# Editing a nanobody against aspartate 1-decarboxylase

This site on bacterial aspartate 1-decarboxylase poses a problem of mixed chemistry. Acidic and basic side chains lie among hydrophobic ones, so a binder must cover nonpolar surface without burying charges that have no partner. Every structure and outcome here is a computational prediction, and none comes from an assay.

Target: MFRTMLGGKIHRATVTEADLNYVGSITVDQDLLDAAGIYPNEKVAIVNNNNGERFETYTIAGKRGSGVICLNGAAARLVQKGDIVIIMSYVQLSEPEIAAHEPKVVLVDGNNKIRDIISYEPPHTVL

Starting nanobody: EVQLVESGGGLVQAGGSLRLSCAASGRTFFTIRTGWFRQAPGKERTFVARINYSGSSTYYADSVKGRFTISRDNAKNTVYLQMNSLKPEDTAIYYCAAKVVLTYGRDADYWGQGTQVTVSS

Predicted starting complex, target first:
Amino acid sequence: MFRTMLGGKIHRATVTEADLNYVGSITVDQDLLDAAGIYPNEKVAIVNNNNGERFETYTIAGKRGSGVICLNGAAARLVQKGDIVIIMSYVQLSEPEIAAHEPKVVLVDGNNKIRDIISYEPPHTVL
Amino acid sequence: EVQLVESGGGLVQAGGSLRLSCAASGRTFFTIRTGWFRQAPGKERTFVARINYSGSSTYYADSVKGRFTISRDNAKNTVYLQMNSLKPEDTAIYYCAAKVVLTYGRDADYWGQGTQVTVSS
């Protein structure tokens, strides 16, 4: 049996640009993708905290350290620059894989720099 | 590739203090957790302390709680272990270990070479 589990999450990032005239996607600073365990071209779900919109698209890796969060194509109609979004990936795991699964939640500051990475807390006797 | 280097070990009298450092270097990486482990002669390696990326979450083995403090300086990519009120049973090789996120979110564990701490009566 497979279950759909949170893969990774970028929590409350600030939209830096919306580009109607580009291919439908979300461009995300690759540092954020790496920290959340999200691949370039991976499907993500996005929630806009400012307007309540929920949608899906795929990722494009942006320049490391830039803080870029750019919604492209039709997704650009669902955001404004400055909006606060949550970006989530979901993975399909078998029951054995769930026991070892460590989803990562990336917390960012107002410039989309990593403030913390929250992960599964294992027993104190292991790393 | 990430490299961890411990320093600050040595010989100290019981009741004394030492501060260990674990400096991390390498290409782009994010350290999810960094921990200290120790191995006394003839014994298995045991957990000492652990700190998360931001320093907001720390955890200690019962045997060191209240005496040891783990901290970090992200500007220097360094994690510290302040060891106070040292006892002869704290004598061991102290190892730094880190769980690191690499490119494309792959996790990897890295271990240092260890630093000797000897506490004399």

Residues are numbered sequentially along each chain, not by an antibody scheme. Each mutant is made from, and compared with, the incumbent, the best design so far. Edits are always to the binder.

## R50G

R50G in CDR2 lowers predicted affinity. The arginine forms a salt bridge with target E121 and hydrogen bonds to the backbone of P122, P123 and V126. Glycine has no side chain to hold this loop, which may be why the mutant cannot be placed reliably.

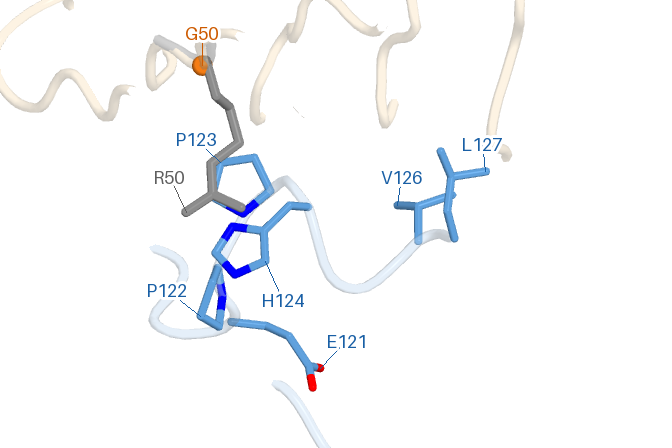
R50G near target E121, P122, P123 and V126, with the old side chain gray, the new one orange and target residues blue. In every panel, a dashed line is a polar contact in that particular model; the text counts only contacts that most of the models share.

## Y53S and A97L

With Y53S in CDR2 and A97L in CDR3, predicted affinity is lower. The tyrosine lies across target I114 through I117, and the alanine meets target L127. Serine gives up surface and leucine could crowd its neighbor, but the binding mode is uncertain and the edits cannot be separated.

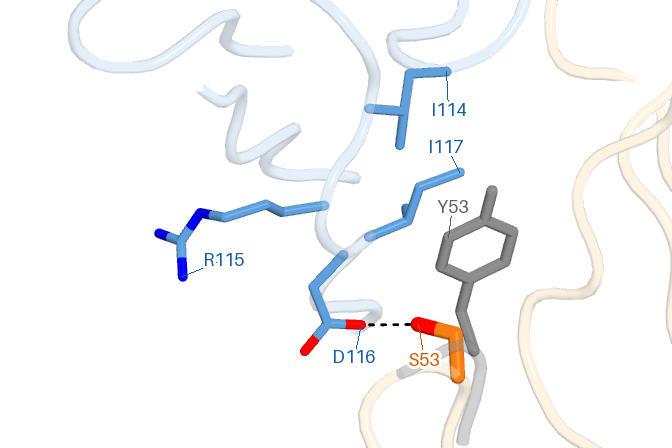
Y53S beside target I114 through I117.

## S54N

The CDR2 edit S54N gives lower predicted affinity. Serine hydrogen bonds to target D116 through both backbone and side chain. The larger asparagine may not fit that geometry, though no dependable pose emerges to confirm this.

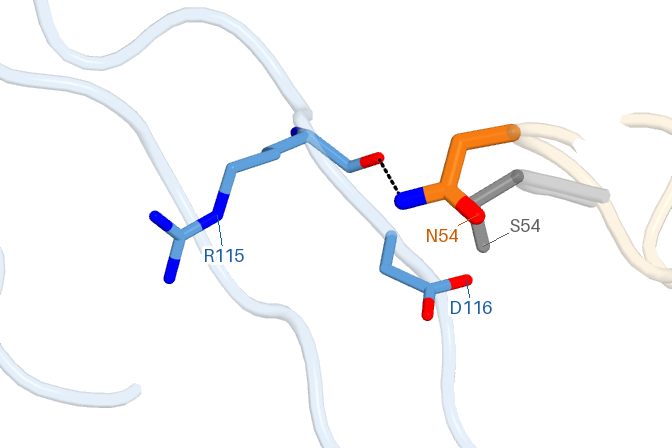
S54N beside target R115 and D116.

## Y104F

Y104F in CDR3 leaves predicted affinity about the same. Either ring rests against target Y39 and P40, while the backbone hydrogen bonds to D34. The hydroxyl appears dispensable, and the starting design remains the incumbent.

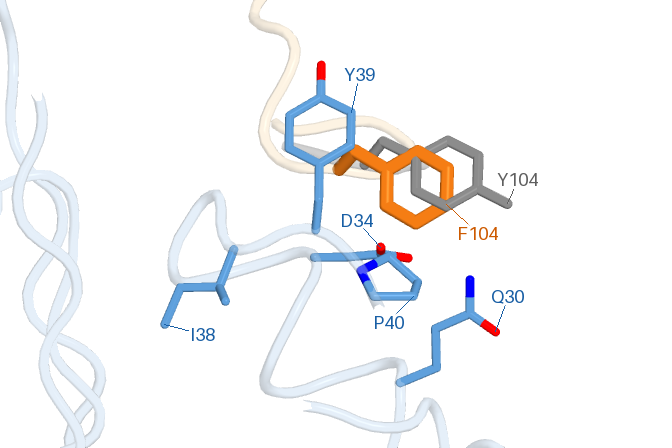
Y104F near target D34, Y39 and P40.

## Y59F

Predicted affinity hardly moves with Y59F in CDR2. Tyrosine sits against target H124, whereas phenylalanine only grazes E121, suggesting that the H124 contact adds little. The edit is not kept.

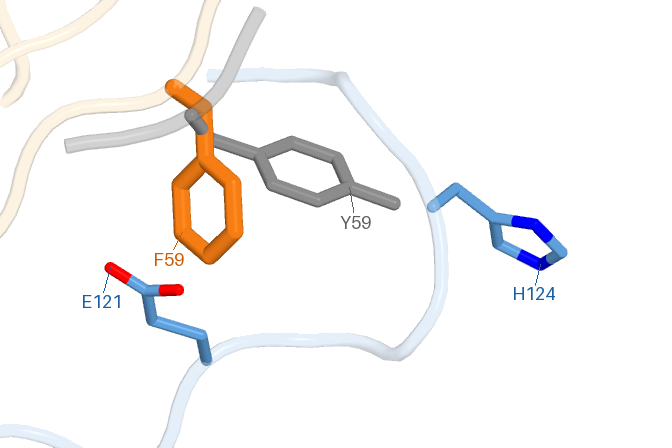
Y59F near target E121 and H124.

## F29Q

F29Q in CDR1 raises predicted affinity, and this mutant becomes the incumbent. Phenylalanine has no consistent target contact, while glutamine brushes target D31, I114 and I117. An amide plausibly suits the partly polar edge near D31.

The neighbors shift too. Binder I32 gains contact with target I117 as binder F30 loses it, and binder V101 reaches target A35. Binder R33 gives up its salt bridge to target E102 and its hydrogen bond to S119. The benefit may therefore come from a resettled interface.

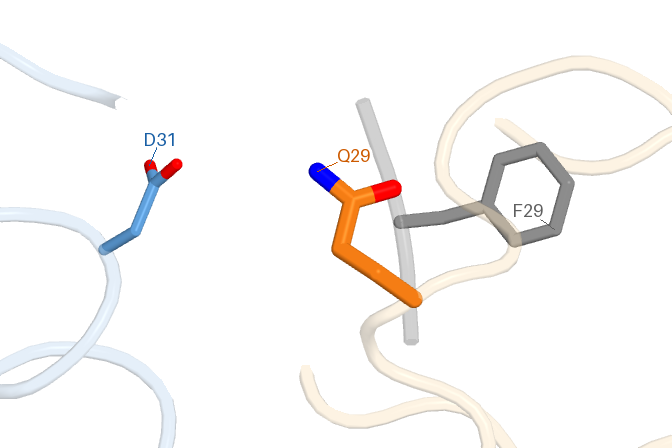
F29Q near target D31, with the old binder laid onto the new pose.

## R33Y and Y53P

Together, R33Y in CDR1 and Y53P in CDR2 give higher predicted affinity, and both are carried forward. The arginine hydrogen bonds to the backbone of target Y120 and L127 and lies against P122 and L127. Tyrosine keeps only the nonpolar contact with L127. At position 53, tyrosine's contact with target R115 gives way to a light touch of proline on R115 and D116.

Elsewhere, binder I32 gains target S119, and binder R50 loses its salt bridge to target E121. Removing a charge from beside a leucine could help, as could stiffening CDR2, but neither edit is tested alone.

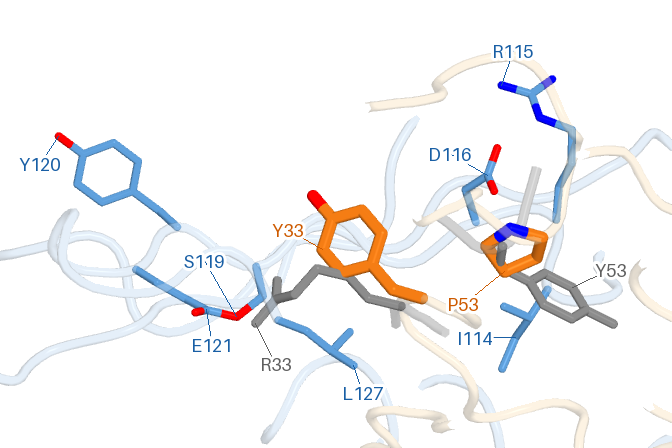
R33Y and Y53P near target R115, D116, Y120 and L127.

## T31A and S56T

Predicted affinity drops with T31A in CDR1 and S56T in CDR2. Before and after, position 31 only skims target I117 and position 56 only skims target D116. These contacts do not explain the loss.

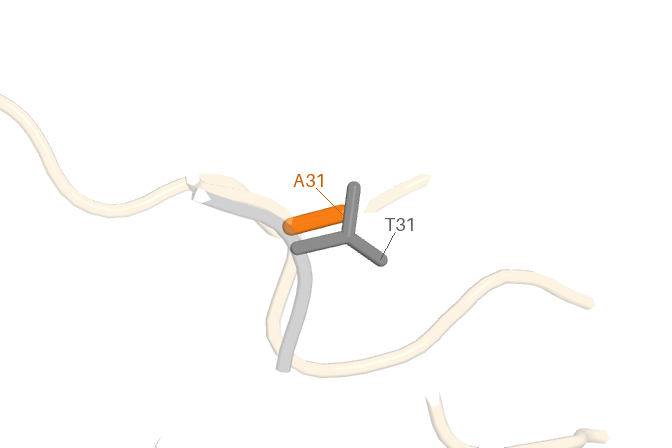
T31A, with no target residue close enough to be drawn.

## Y33K and P53W

Combining Y33K in CDR1 with P53W in CDR2 makes predicted affinity much lower. Lysine loses the tyrosine's contact with target L127, and tryptophan, for all its bulk, engages R115 and D116 as faintly as proline does. The backbone hydrogen bond from binder S54 to target D116 also disappears. Either edit could be responsible.

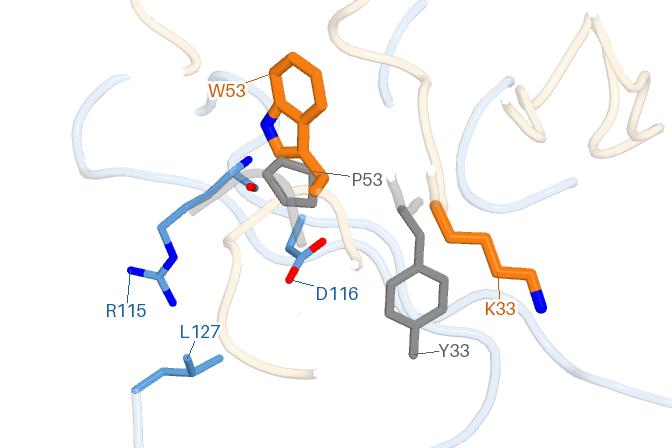
P53W and Y33K near target R115, D116 and L127.

## S54D and T103L

A large fall in predicted affinity follows S54D in CDR2 with T103L in CDR3. Aspartate gains a salt bridge to target R115, but replaces serine's hydrogen bonds to D116 with a like-charge pairing. Leucine presses against target D34, which threonine scarcely reaches. Given the S54N result, losing serine is the likelier cause, although this pair cannot prove it.

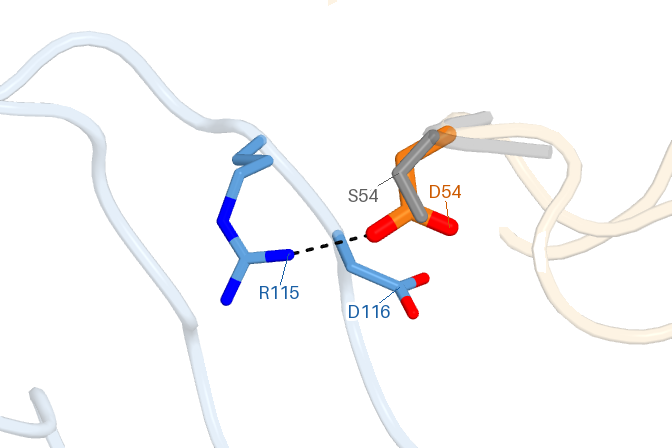
S54D beside target R115 and D116.

## T103S

T103S in CDR3 has little effect on predicted affinity and is not kept. Both side chains make only glancing contact with target D34, so the threonine's methyl group seems unimportant.

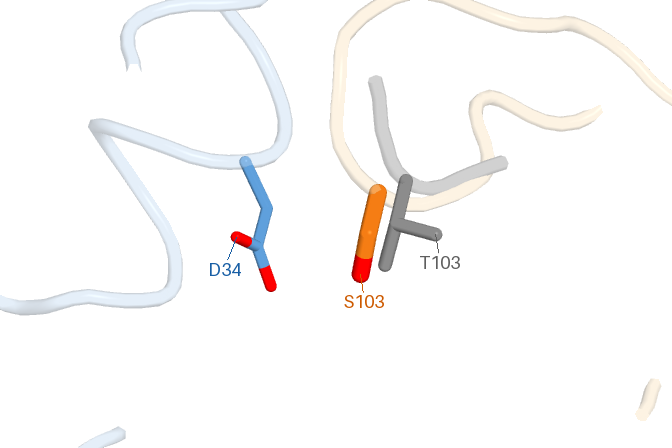
T103S near target D34.

## F30W and K99Q

Predicted affinity is far lower with F30W in CDR1 and K99Q in CDR3. The phenylalanine nestles against target D31, A35 and I114, and the lysine lies along target L127. Tryptophan may be too large, and glutamine shortens the lysine and removes its charge. Without a trustworthy pose or separate mutants, both explanations stay open.

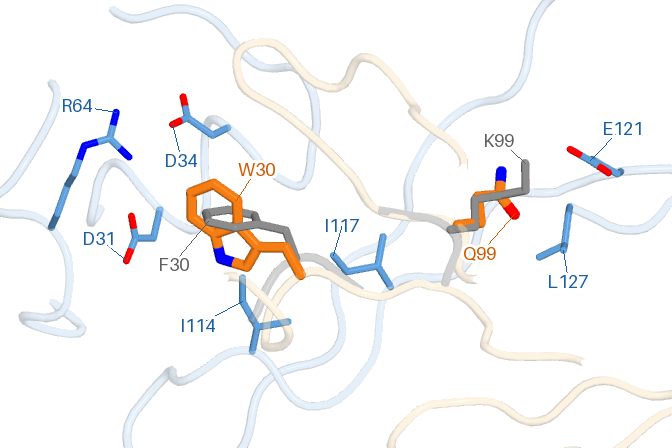
F30W and K99Q near target D31, I114, E121 and L127.

## G105D

G105D in CDR3 sharply lowers predicted affinity. Glycine passes close to target G37 and K104, and the mutant has no well-defined placement. Aspartate might seem a good partner for that lysine, but the loop may need glycine's small size or backbone freedom.

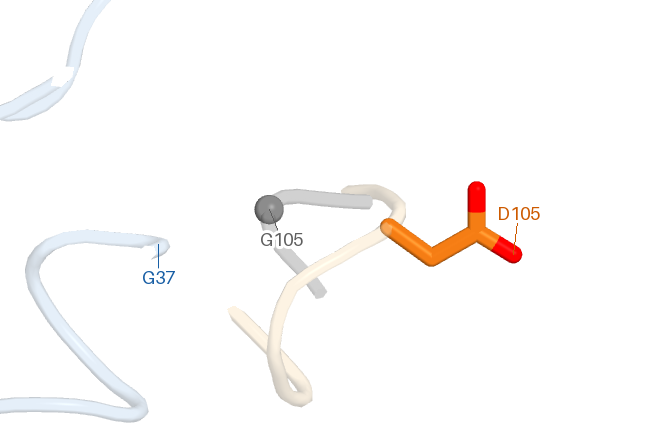
G105D near target G37, with the mutant laid onto the earlier design's pose.

## I32R

For I32R in CDR1, predicted affinity is lower. Isoleucine sits against target I117 and S119. Arginine keeps the I117 contact and adds a salt bridge to E102 and a hydrogen bond to S119, but also brings its charge up against target K104. That repulsion and the cost of shedding water may outweigh the new bonds.

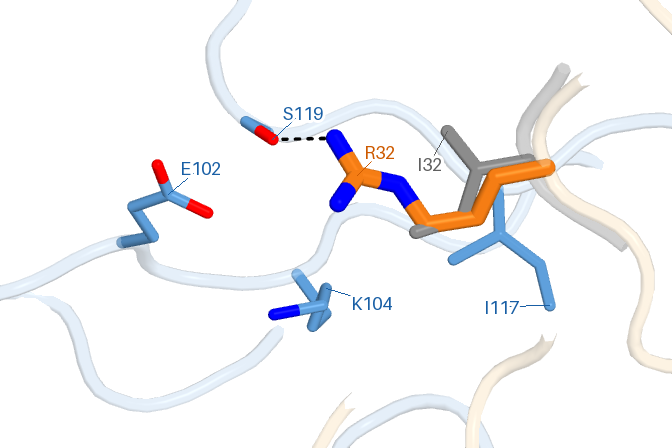
I32R among target E102, K104, I117 and S119.

## T103I

With T103I in CDR3, predicted affinity is essentially unchanged, and the incumbent stays. Isoleucine, like threonine and serine, hardly meets target D34, consistent with a peripheral position.

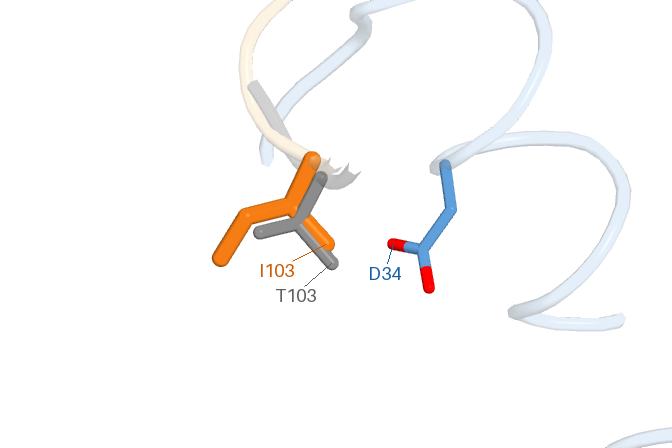
T103I near target D34.

## D109I

Predicted affinity is higher with D109I in CDR3, which joins the incumbent. Aspartate has no lasting target contact at this stage, whereas isoleucine lightly touches target L127. Binder F30 also gains contact with target D34. Since the isoleucine's contact is faint, the benefit may come from removing an acid near a leucine and an acidic stretch of the target.

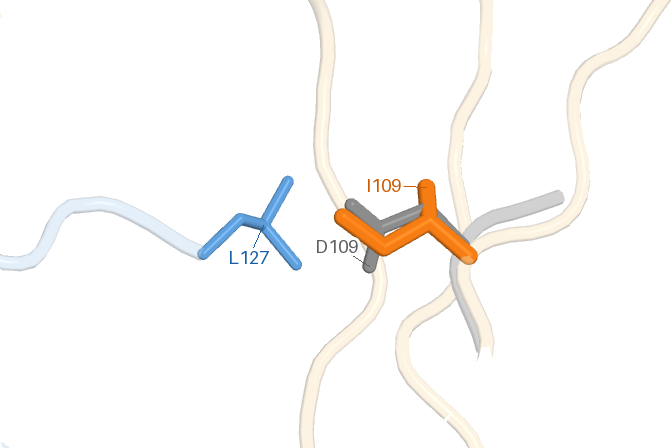
D109I near target L127.

## I32T

I32T in CDR1 yields much lower predicted affinity. In the incumbent, isoleucine spans target K104, I117 and S119, while the smaller, more polar threonine reaches only I117. Binder F30 loses target D34, and binder S54 loses its backbone hydrogen bond to target D116. Taken with I32R, this suggests that the position needs nonpolar bulk.

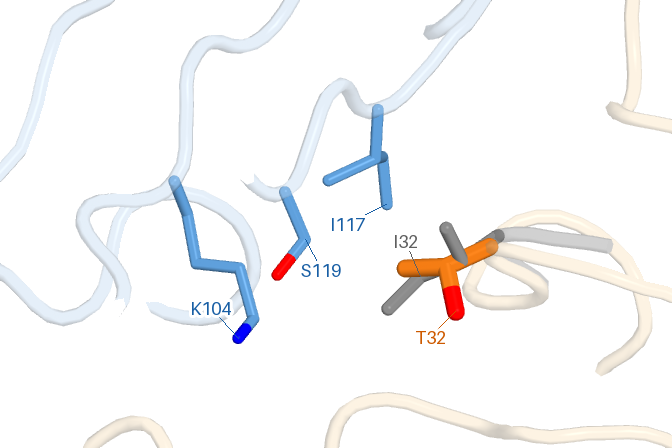
I32T beside target K104, I117 and S119.

## The design with F29Q, R33Y, Y53P and D109I

The best design carries these four edits. Its predicted affinity is far higher than that of the starting nanobody, and its modelled interface is moderately confident.

Final nanobody: EVQLVESGGGLVQAGGSLRLSCAASGRTQFTIYTGWFRQAPGKERTFVARINPSGSSTYYADSVKGRFTISRDNAKNTVYLQMNSLKPEDTAIYYCAAKVVLTYGRDAIYWGQGTQVTVSS

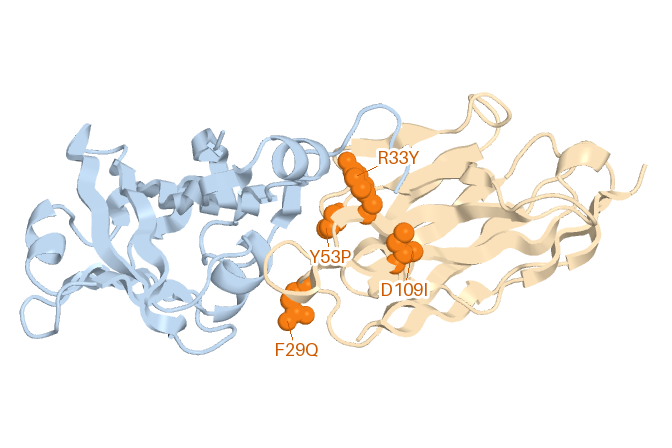
The final complex, with the target pale blue, the binder pale orange and side chains that differ from the start as orange spheres.

## What this target wants from a binder

The predictions favor nonpolar cover for the target's hydrophobic residues. Binder I32 and V101 meet target I117 and K104, and binder F30 covers target A35 and I114. Target L127 is surrounded by binder Y33, F37 and the chain of K99, which also forms a salt bridge with target E121 in the final model. Isoleucine is preferred to aspartate at nearby binder position 109.

The favored polar contacts are specific: small binder S54, alongside N52, at target D116; long binder R50 at the backbone of target T125 and V126; and binder Q29 at target D31. Binder Y33 and P53 are supported only as a pair. Binder positions 59 and 104 accept either tyrosine or phenylalanine, and 103 accepts threonine, serine or isoleucine.

The predictions argue against stripping the side chain from binder position 50, replacing serine at 54, making 32 polar or charged, and putting aspartate at 105. Where the target's acids and bases sit side by side, a charge that pairs with one can be repelled by its neighbor, so a new salt bridge is no guarantee of higher predicted affinity.